User: A methionine at the very start of the target, an HTH LytTR-type domain-containing protein, sits among hydrophobic side chains of my minibinder.

Target: MKITIELDENLPDDEIRIHCRRMTEELQKIQEAFASGHMETKRLVLYQGDLECYVDVLDILFFETEGTIVQVHTRDEIYETKQRLYELEEILPNQFLRVSKSTIANVAEIYSLQKSNLSTTSCAAFRNSHKQIFVSRHYSRVLKEKLVEMRMR

Starting binder: GYEISMRLNRREFPNMLREIFKTFVERHGVKDKKAAAKAEKYLEKIMKLSDSESREKEFELTKEFLELLEEALKHLDDISISVRIALQ

How do they fit together?

Reply: Two binder strands pair with the target's backbone, while binder helices 1 and 3 cover hydrophobic target residues, including Met1, Ile5 and Ile16. Every structure and outcome here is computed, not measured.

User: Binder Arg55, in helix 3, forms a salt bridge with target Asp14. Would Arg55 to Lys bind better or worse than the start?

Reply: Far worse, by prediction. No reliable pose emerges. Lysine keeps the charge, so arginine's reach and hydrogen-bonding geometry may matter.

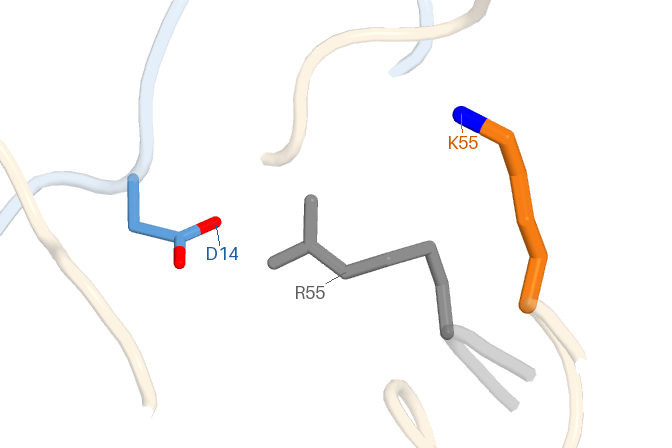
Arg55 to Lys on the earlier pose, with the old side chain gray, the new one orange and target Asp14 blue. Here and below, any dashes link polar atoms that lie close in one sampled model; the text follows the consensus of the predictions, so the two can differ.

User: Binder Glu3, in strand 1, grazes target Arg17, Ile18 and His19. Is Glu3 to Thr expected to weaken binding, as my colleague thinks?

Reply: No, predicted binding improves, making this the running best. Thr3 hydrogen-bonds to target His19, and its branched shape probably suits a strand.

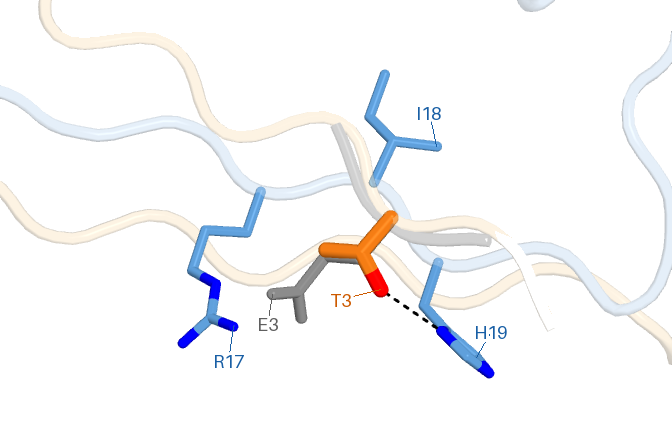
Glu3 to Thr on the new pose, beside target Arg17, Ile18 and His19.

User: What is expected from Leu8 to His, Phe13 to Trp, Glu19 to Met and Ile79 to Leu? On the target, the first touches Ile16 and Phe34, the second Asp14 and Ile16, the third Ala33 and the fourth Met1.

Reply: Predicted binding is much weaker, with no dependable pose. Polar histidine or bulky tryptophan may disturb packing around target Ile16, but this round isolates neither.

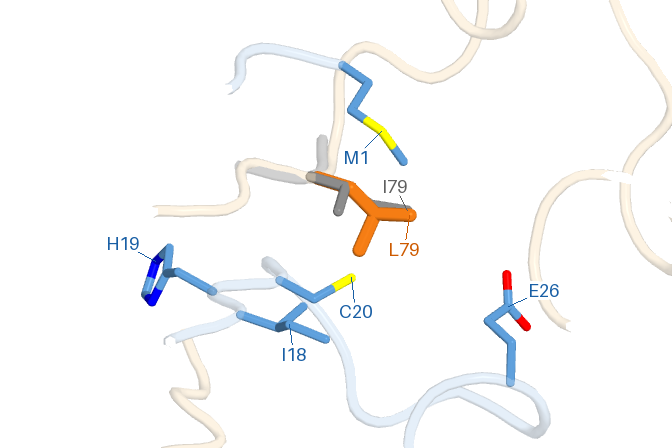
Ile79 to Leu on the earlier pose, near target Met1, Ile18 and Cys20.

User: Would Asn9 to Thr, Asp51 to Glu, Ser80 to Glu and Ser82 to Glu make the complex more or less stable? Binder Asn9 brushes target Asp13, Asp51 has no lasting contact, and the serines pair with the backbone of target His19 and Arg17.

Reply: About equally stable in the model, so none is kept. Glu80 and Glu82 both lie against target His19 and preserve the backbone pairing, which may explain the tolerance.

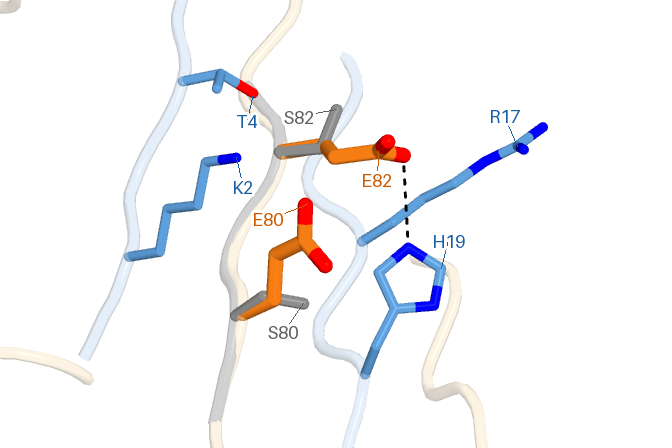
Ser80 to Glu and Ser82 to Glu on the new pose, near target Arg17 and His19.

User: Is predicted binding better or worse with Asn9 to Gln, Arg10 to Glu, Phe24 to Gly and Leu66 to Ala? The first two skim target Asp13 and Asp14. Phe24 meets target Met1, Glu26 and Ile30, and Leu66 covers target Ile3 and Ile5.

Reply: Far worse is the prediction, and the pose is uncertain. Removing two large hydrophobic side chains plausibly hollows the interface, and glycine may loosen helix 1.

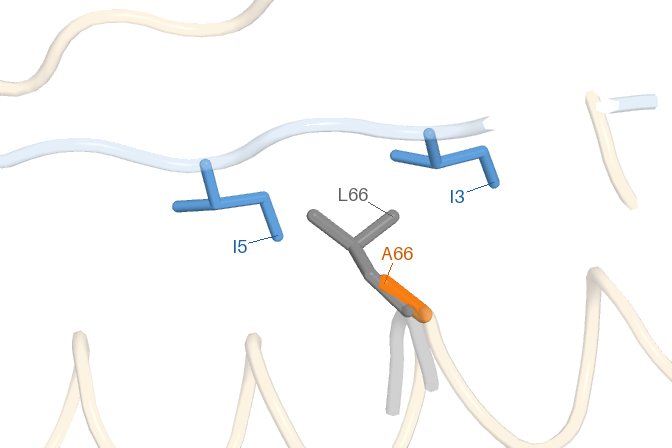
Leu66 to Ala beside target Ile3 and Ile5.

User: Binder Glu19, in helix 1, touches target Ala33, and Ile85, in strand 2, touches target Leu7. My colleague expects Glu19 to Phe with Ile85 to Met to bind more poorly. Is that so?

Reply: No, it is predicted to bind more strongly, and both join the running best. Phe19 spreads over target Lys29, Ile30 and Ala33, while Met85 keeps the backbone bonds but leaves target Leu7. Covering the target helix may help, though the changes are not separated.

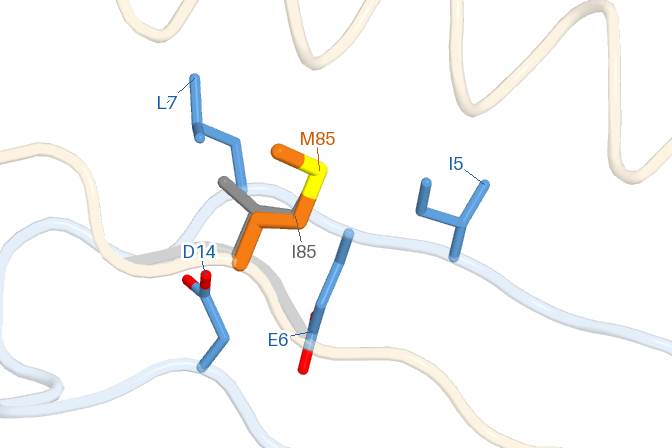
Ile85 to Met on the new pose, near target Ile5, Glu6 and Leu7.

User: Binder Ser82 pairs with target Arg17 through the backbone. What should Ser82 to Val do?

Reply: Binding is expected to be about unchanged, so serine stays in this round. Valine makes the same pairing, which seems to depend little on the side chain.

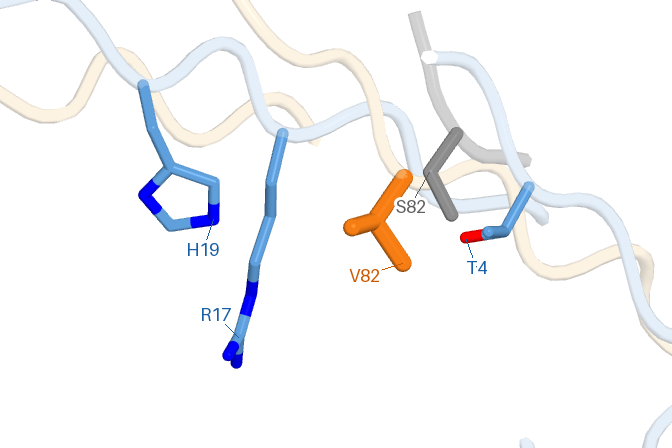
Ser82 to Val beside target Thr4, Arg17 and His19.

User: How stable is the complex with Ile4 to Leu, Asn15 to Leu, Phe19 to Lys and Ser82 to Val? Ile4 rests on target Met23 and Leu27, Asn15 on target Met39, and the others sit as just described.

Reply: About as stable as the running best, by prediction, so none is kept. Leu4 shifts to target Ile30 and Gln31, Leu15 only grazes target Met39 and Glu40, and Lys19 retains just target Ala33. The ring's wider coverage therefore looks dispensable here.

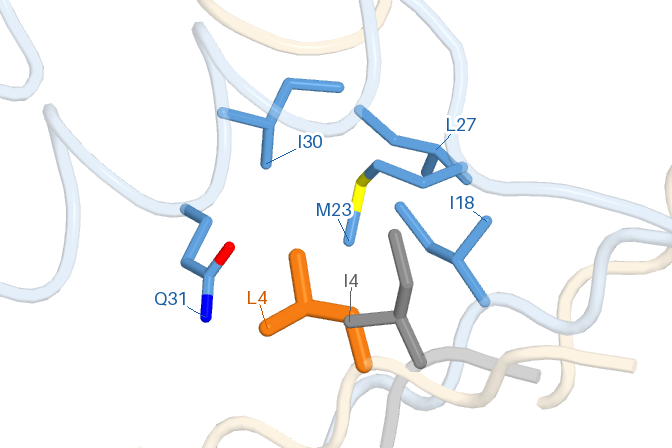
Ile4 to Leu among target Met23, Leu27, Ile30 and Gln31.

User: Binder Asn15 touches target Met39, and Thr62 touches target Ile5. Is Asn15 to Leu with Thr62 to Val better or worse?

Reply: Neither, in the model, and the running best stands. Leu15 reaches target Met39 and Glu40, and Val62 stays on target Ile5. Extra hydrophobicity apparently adds little there.

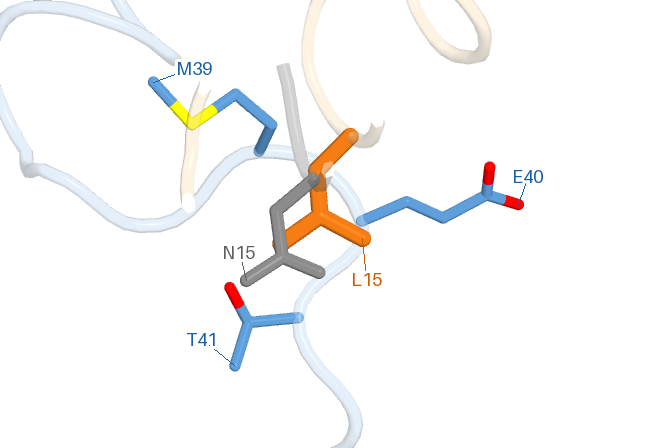
Asn15 to Leu beside target Met39, Glu40 and Thr41.

User: My colleague predicts that Ile4 to Leu alone weakens binding, given the isoleucine's contacts with target Met23 and Leu27. Do you agree?

Reply: No, predicted binding is comparable, and isoleucine stays. Leucine keeps the backbone bond to target Ile18 and again moves to target Ile30 and Gln31, seemingly an even trade.

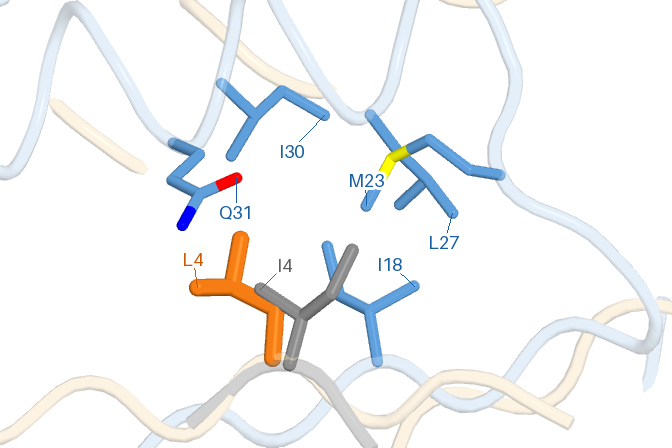
Ile4 to Leu with target Ile18, Met23, Leu27, Ile30 and Gln31.

User: Binder Phe24 now lies against target Met1, Glu26, Leu27 and Ile30. What is the expected result of Phe24 to Lys?

Reply: Predicted binding is essentially unchanged, so it is not adopted. Lysine forms a salt bridge with target Glu26, perhaps offsetting the lost hydrophobic contacts.

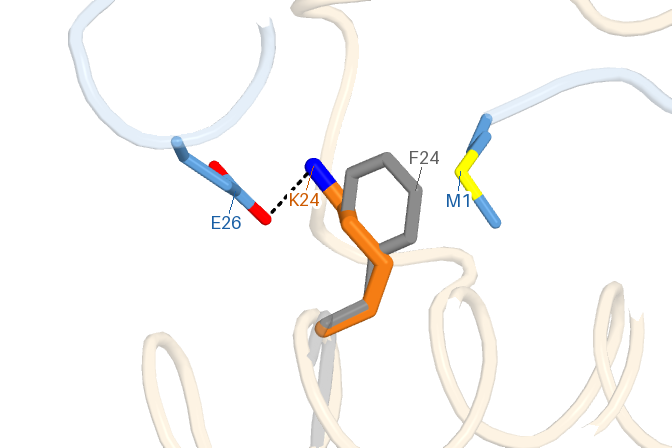
Phe24 to Lys on the new pose, beside target Met1 and Glu26.

User: Would Arg7 to Glu, Arg18 to Met, Leu49 to Ala and Asp78 to Leu raise or lower the complex's stability? Arg7 skims the target around Asp13, Arg18 brushes target Glu40, Leu49 has no regular partner, and Asp78 bonds to target Arg21 through the backbone.

Reply: Computed stability is about equal, and none carries forward. Glu7 approaches the like charges of target Asp13 and Glu15, Leu78 meets target Leu27, and the other two make no lasting contact. Repulsion and packing may cancel.

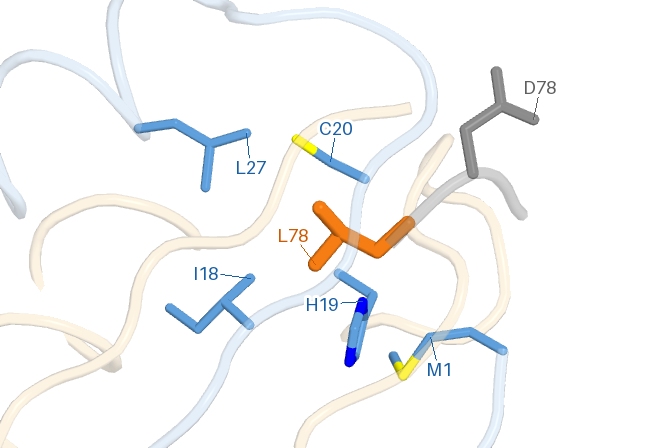
Asp78 to Leu on the new pose, near target Met1, Cys20 and Leu27.

User: Back at the binder ring on target Met1, Glu26, Leu27 and Ile30, does Phe24 to His bind better or worse?

Reply: About the same, by prediction, so phenylalanine stays. Histidine keeps only target Met1 and Glu26. As with lysine, full hydrophobic coverage appears unnecessary.

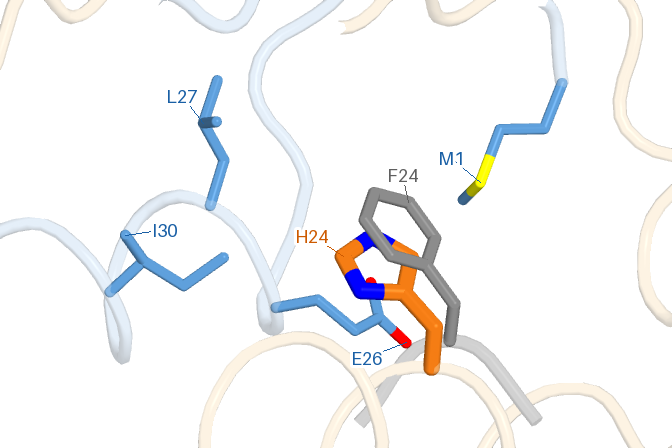
Phe24 to His among target Met1, Glu26, Leu27 and Ile30.

User: My colleague expects poorer binding from Phe13 to Arg, Thr23 to Lys, Ser50 to Asn and Phe59 to His. On the target, the first touches Asp14 and Ile16, the second Glu26 and Ile30, the third barely reaches Asn94, and the fourth covers Ile5 through Leu7. Is my colleague right?

Reply: Yes, predicted binding is far weaker. Arg13 forms salt bridges with target Asp13 and Asp14, and His59 hydrogen-bonds to the latter, but Lys23 sits against target Lys29. Lost packing on target Ile5 and Ile16, plus that repulsion, probably outweighs the polar gains.

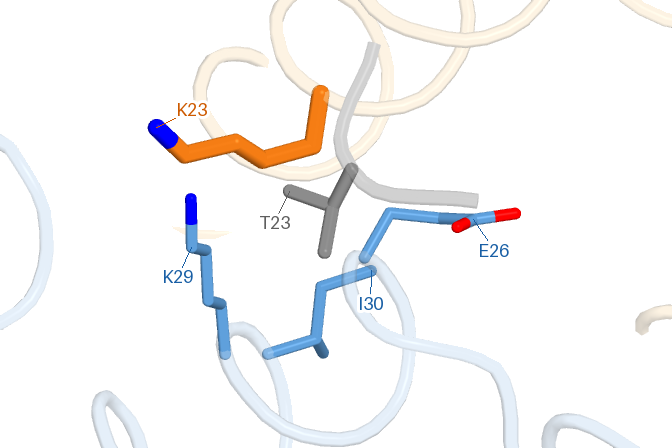
Thr23 to Lys beside target Glu26, Lys29 and Ile30.

User: What is expected from Ile4 to Pro, Glu12 to Pro, Phe19 to Trp and Arg27 to Ala? These respectively pair with target Ile18, touch target Met39, cover the target helix and form a salt bridge with target Glu26.

Reply: Greatly diminished binding is predicted. All four positions lose their hold, and binder Tyr2 unpairs from target Cys20. Proline lacks a backbone amide hydrogen and may disrupt strand 1, though no single change can be blamed.

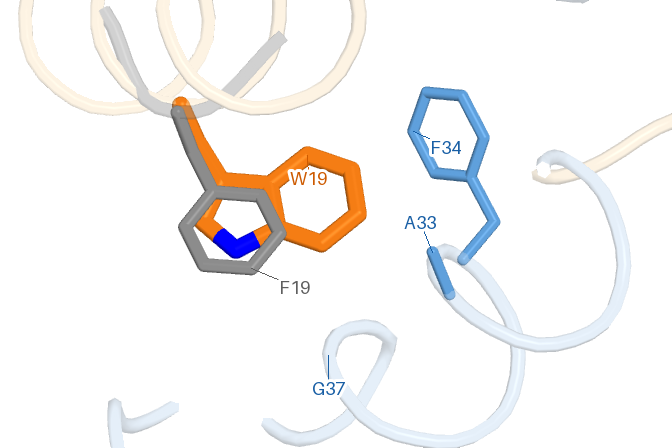
Phe19 to Trp on the new pose, with target Ala33, Phe34 and Gly37.

User: Is the complex more or less stable with Lys22 to Arg, Glu64 to Lys, Leu69 to Met and Ser82 to Val? The first two lack lasting target contacts, Leu69 touches target Ile3, and Ser82 pairs with target Arg17.

Reply: More stable, by prediction, and all four enter the running best. Met69 reaches target Met1 as well as Ile3, Val82 keeps the pairing, and the others remain free of the target. Methionine's reach may help, but it is not isolated; the valine alone makes no clear difference.

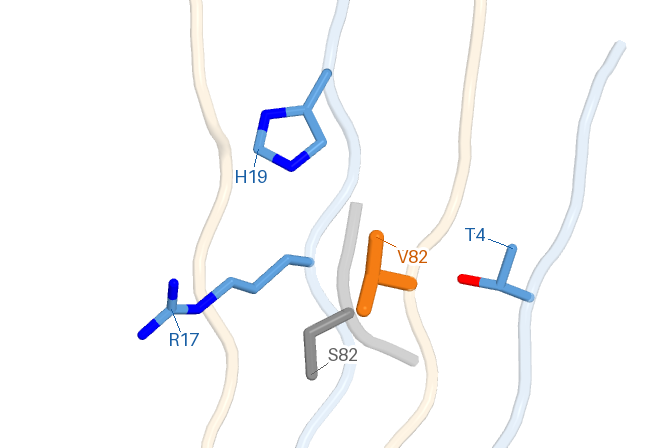
Ser82 to Val with target Thr4, Arg17 and His19.

User: Binder Ser80 touches target Lys2 and pairs with target His19. Would Ser80 to Glu bind better or worse?

Reply: Neither, in the model, so serine stays. Glutamate keeps the pairing and leans on target His19 instead of Lys2, apparently an even exchange.

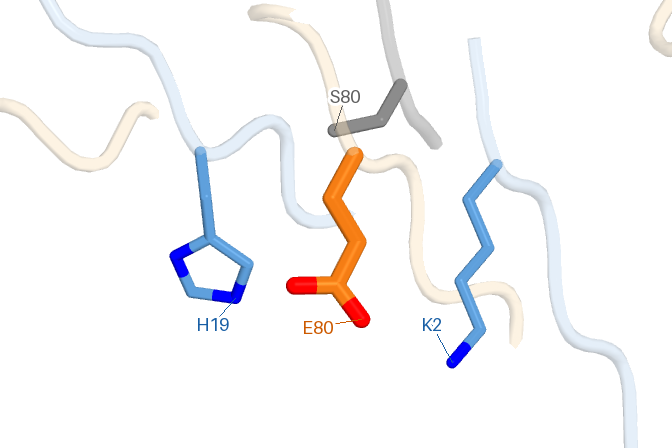
Ser80 to Glu beside target Lys2 and His19.

User: Which design is best overall?

Reply: The one carrying Thr3, Phe19, Arg22, Lys64, Met69, Val82 and Met85. It is predicted to bind far better than the start, with a confidently modelled interface.

Final binder: GYTISMRLNRREFPNMLRFIFRTFVERHGVKDKKAAAKAEKYLEKIMKLSDSESREKEFELTKKFLELMEEALKHLDDISIVVRMALQ

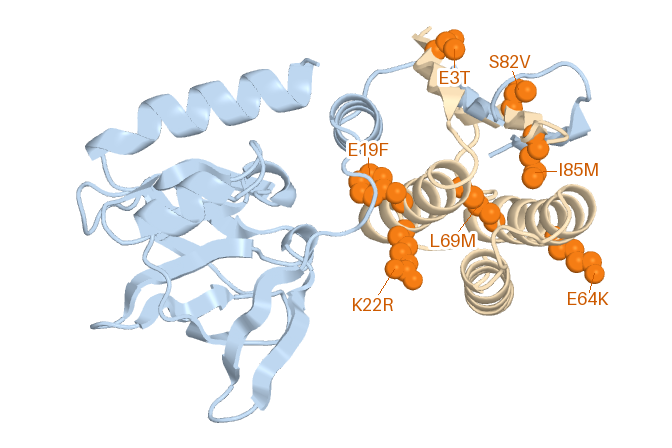
The final complex, with the target pale blue, the binder pale orange and side chains that differ from the start as orange spheres.

User: What does this target want from a binder?

Reply: The predictions favor extensive backbone pairing through binder positions 2 to 8 and 79 to 87, with threonine at 3 facing target His19 and arginine at 55 facing target Asp14. On evidence from grouped changes, they also favor hydrophobic binder side chains at 8 and 13 over target Ile16, and at 59, 66 and 69 along target Met1, Ile3 and Ile5. Binder Phe19 and Met85 help as a pair.

The binder tolerates leucine at 4, lysine or histidine at 24, and glutamate or valine at 82. The predictions argue against lysine at 55 and, less directly, against proline in a paired strand, shrinking interface side chains to glycine or alanine, positive charge at 23 beside target Lys29, and trading the aromatic packing at 13 and 59 for polar contacts.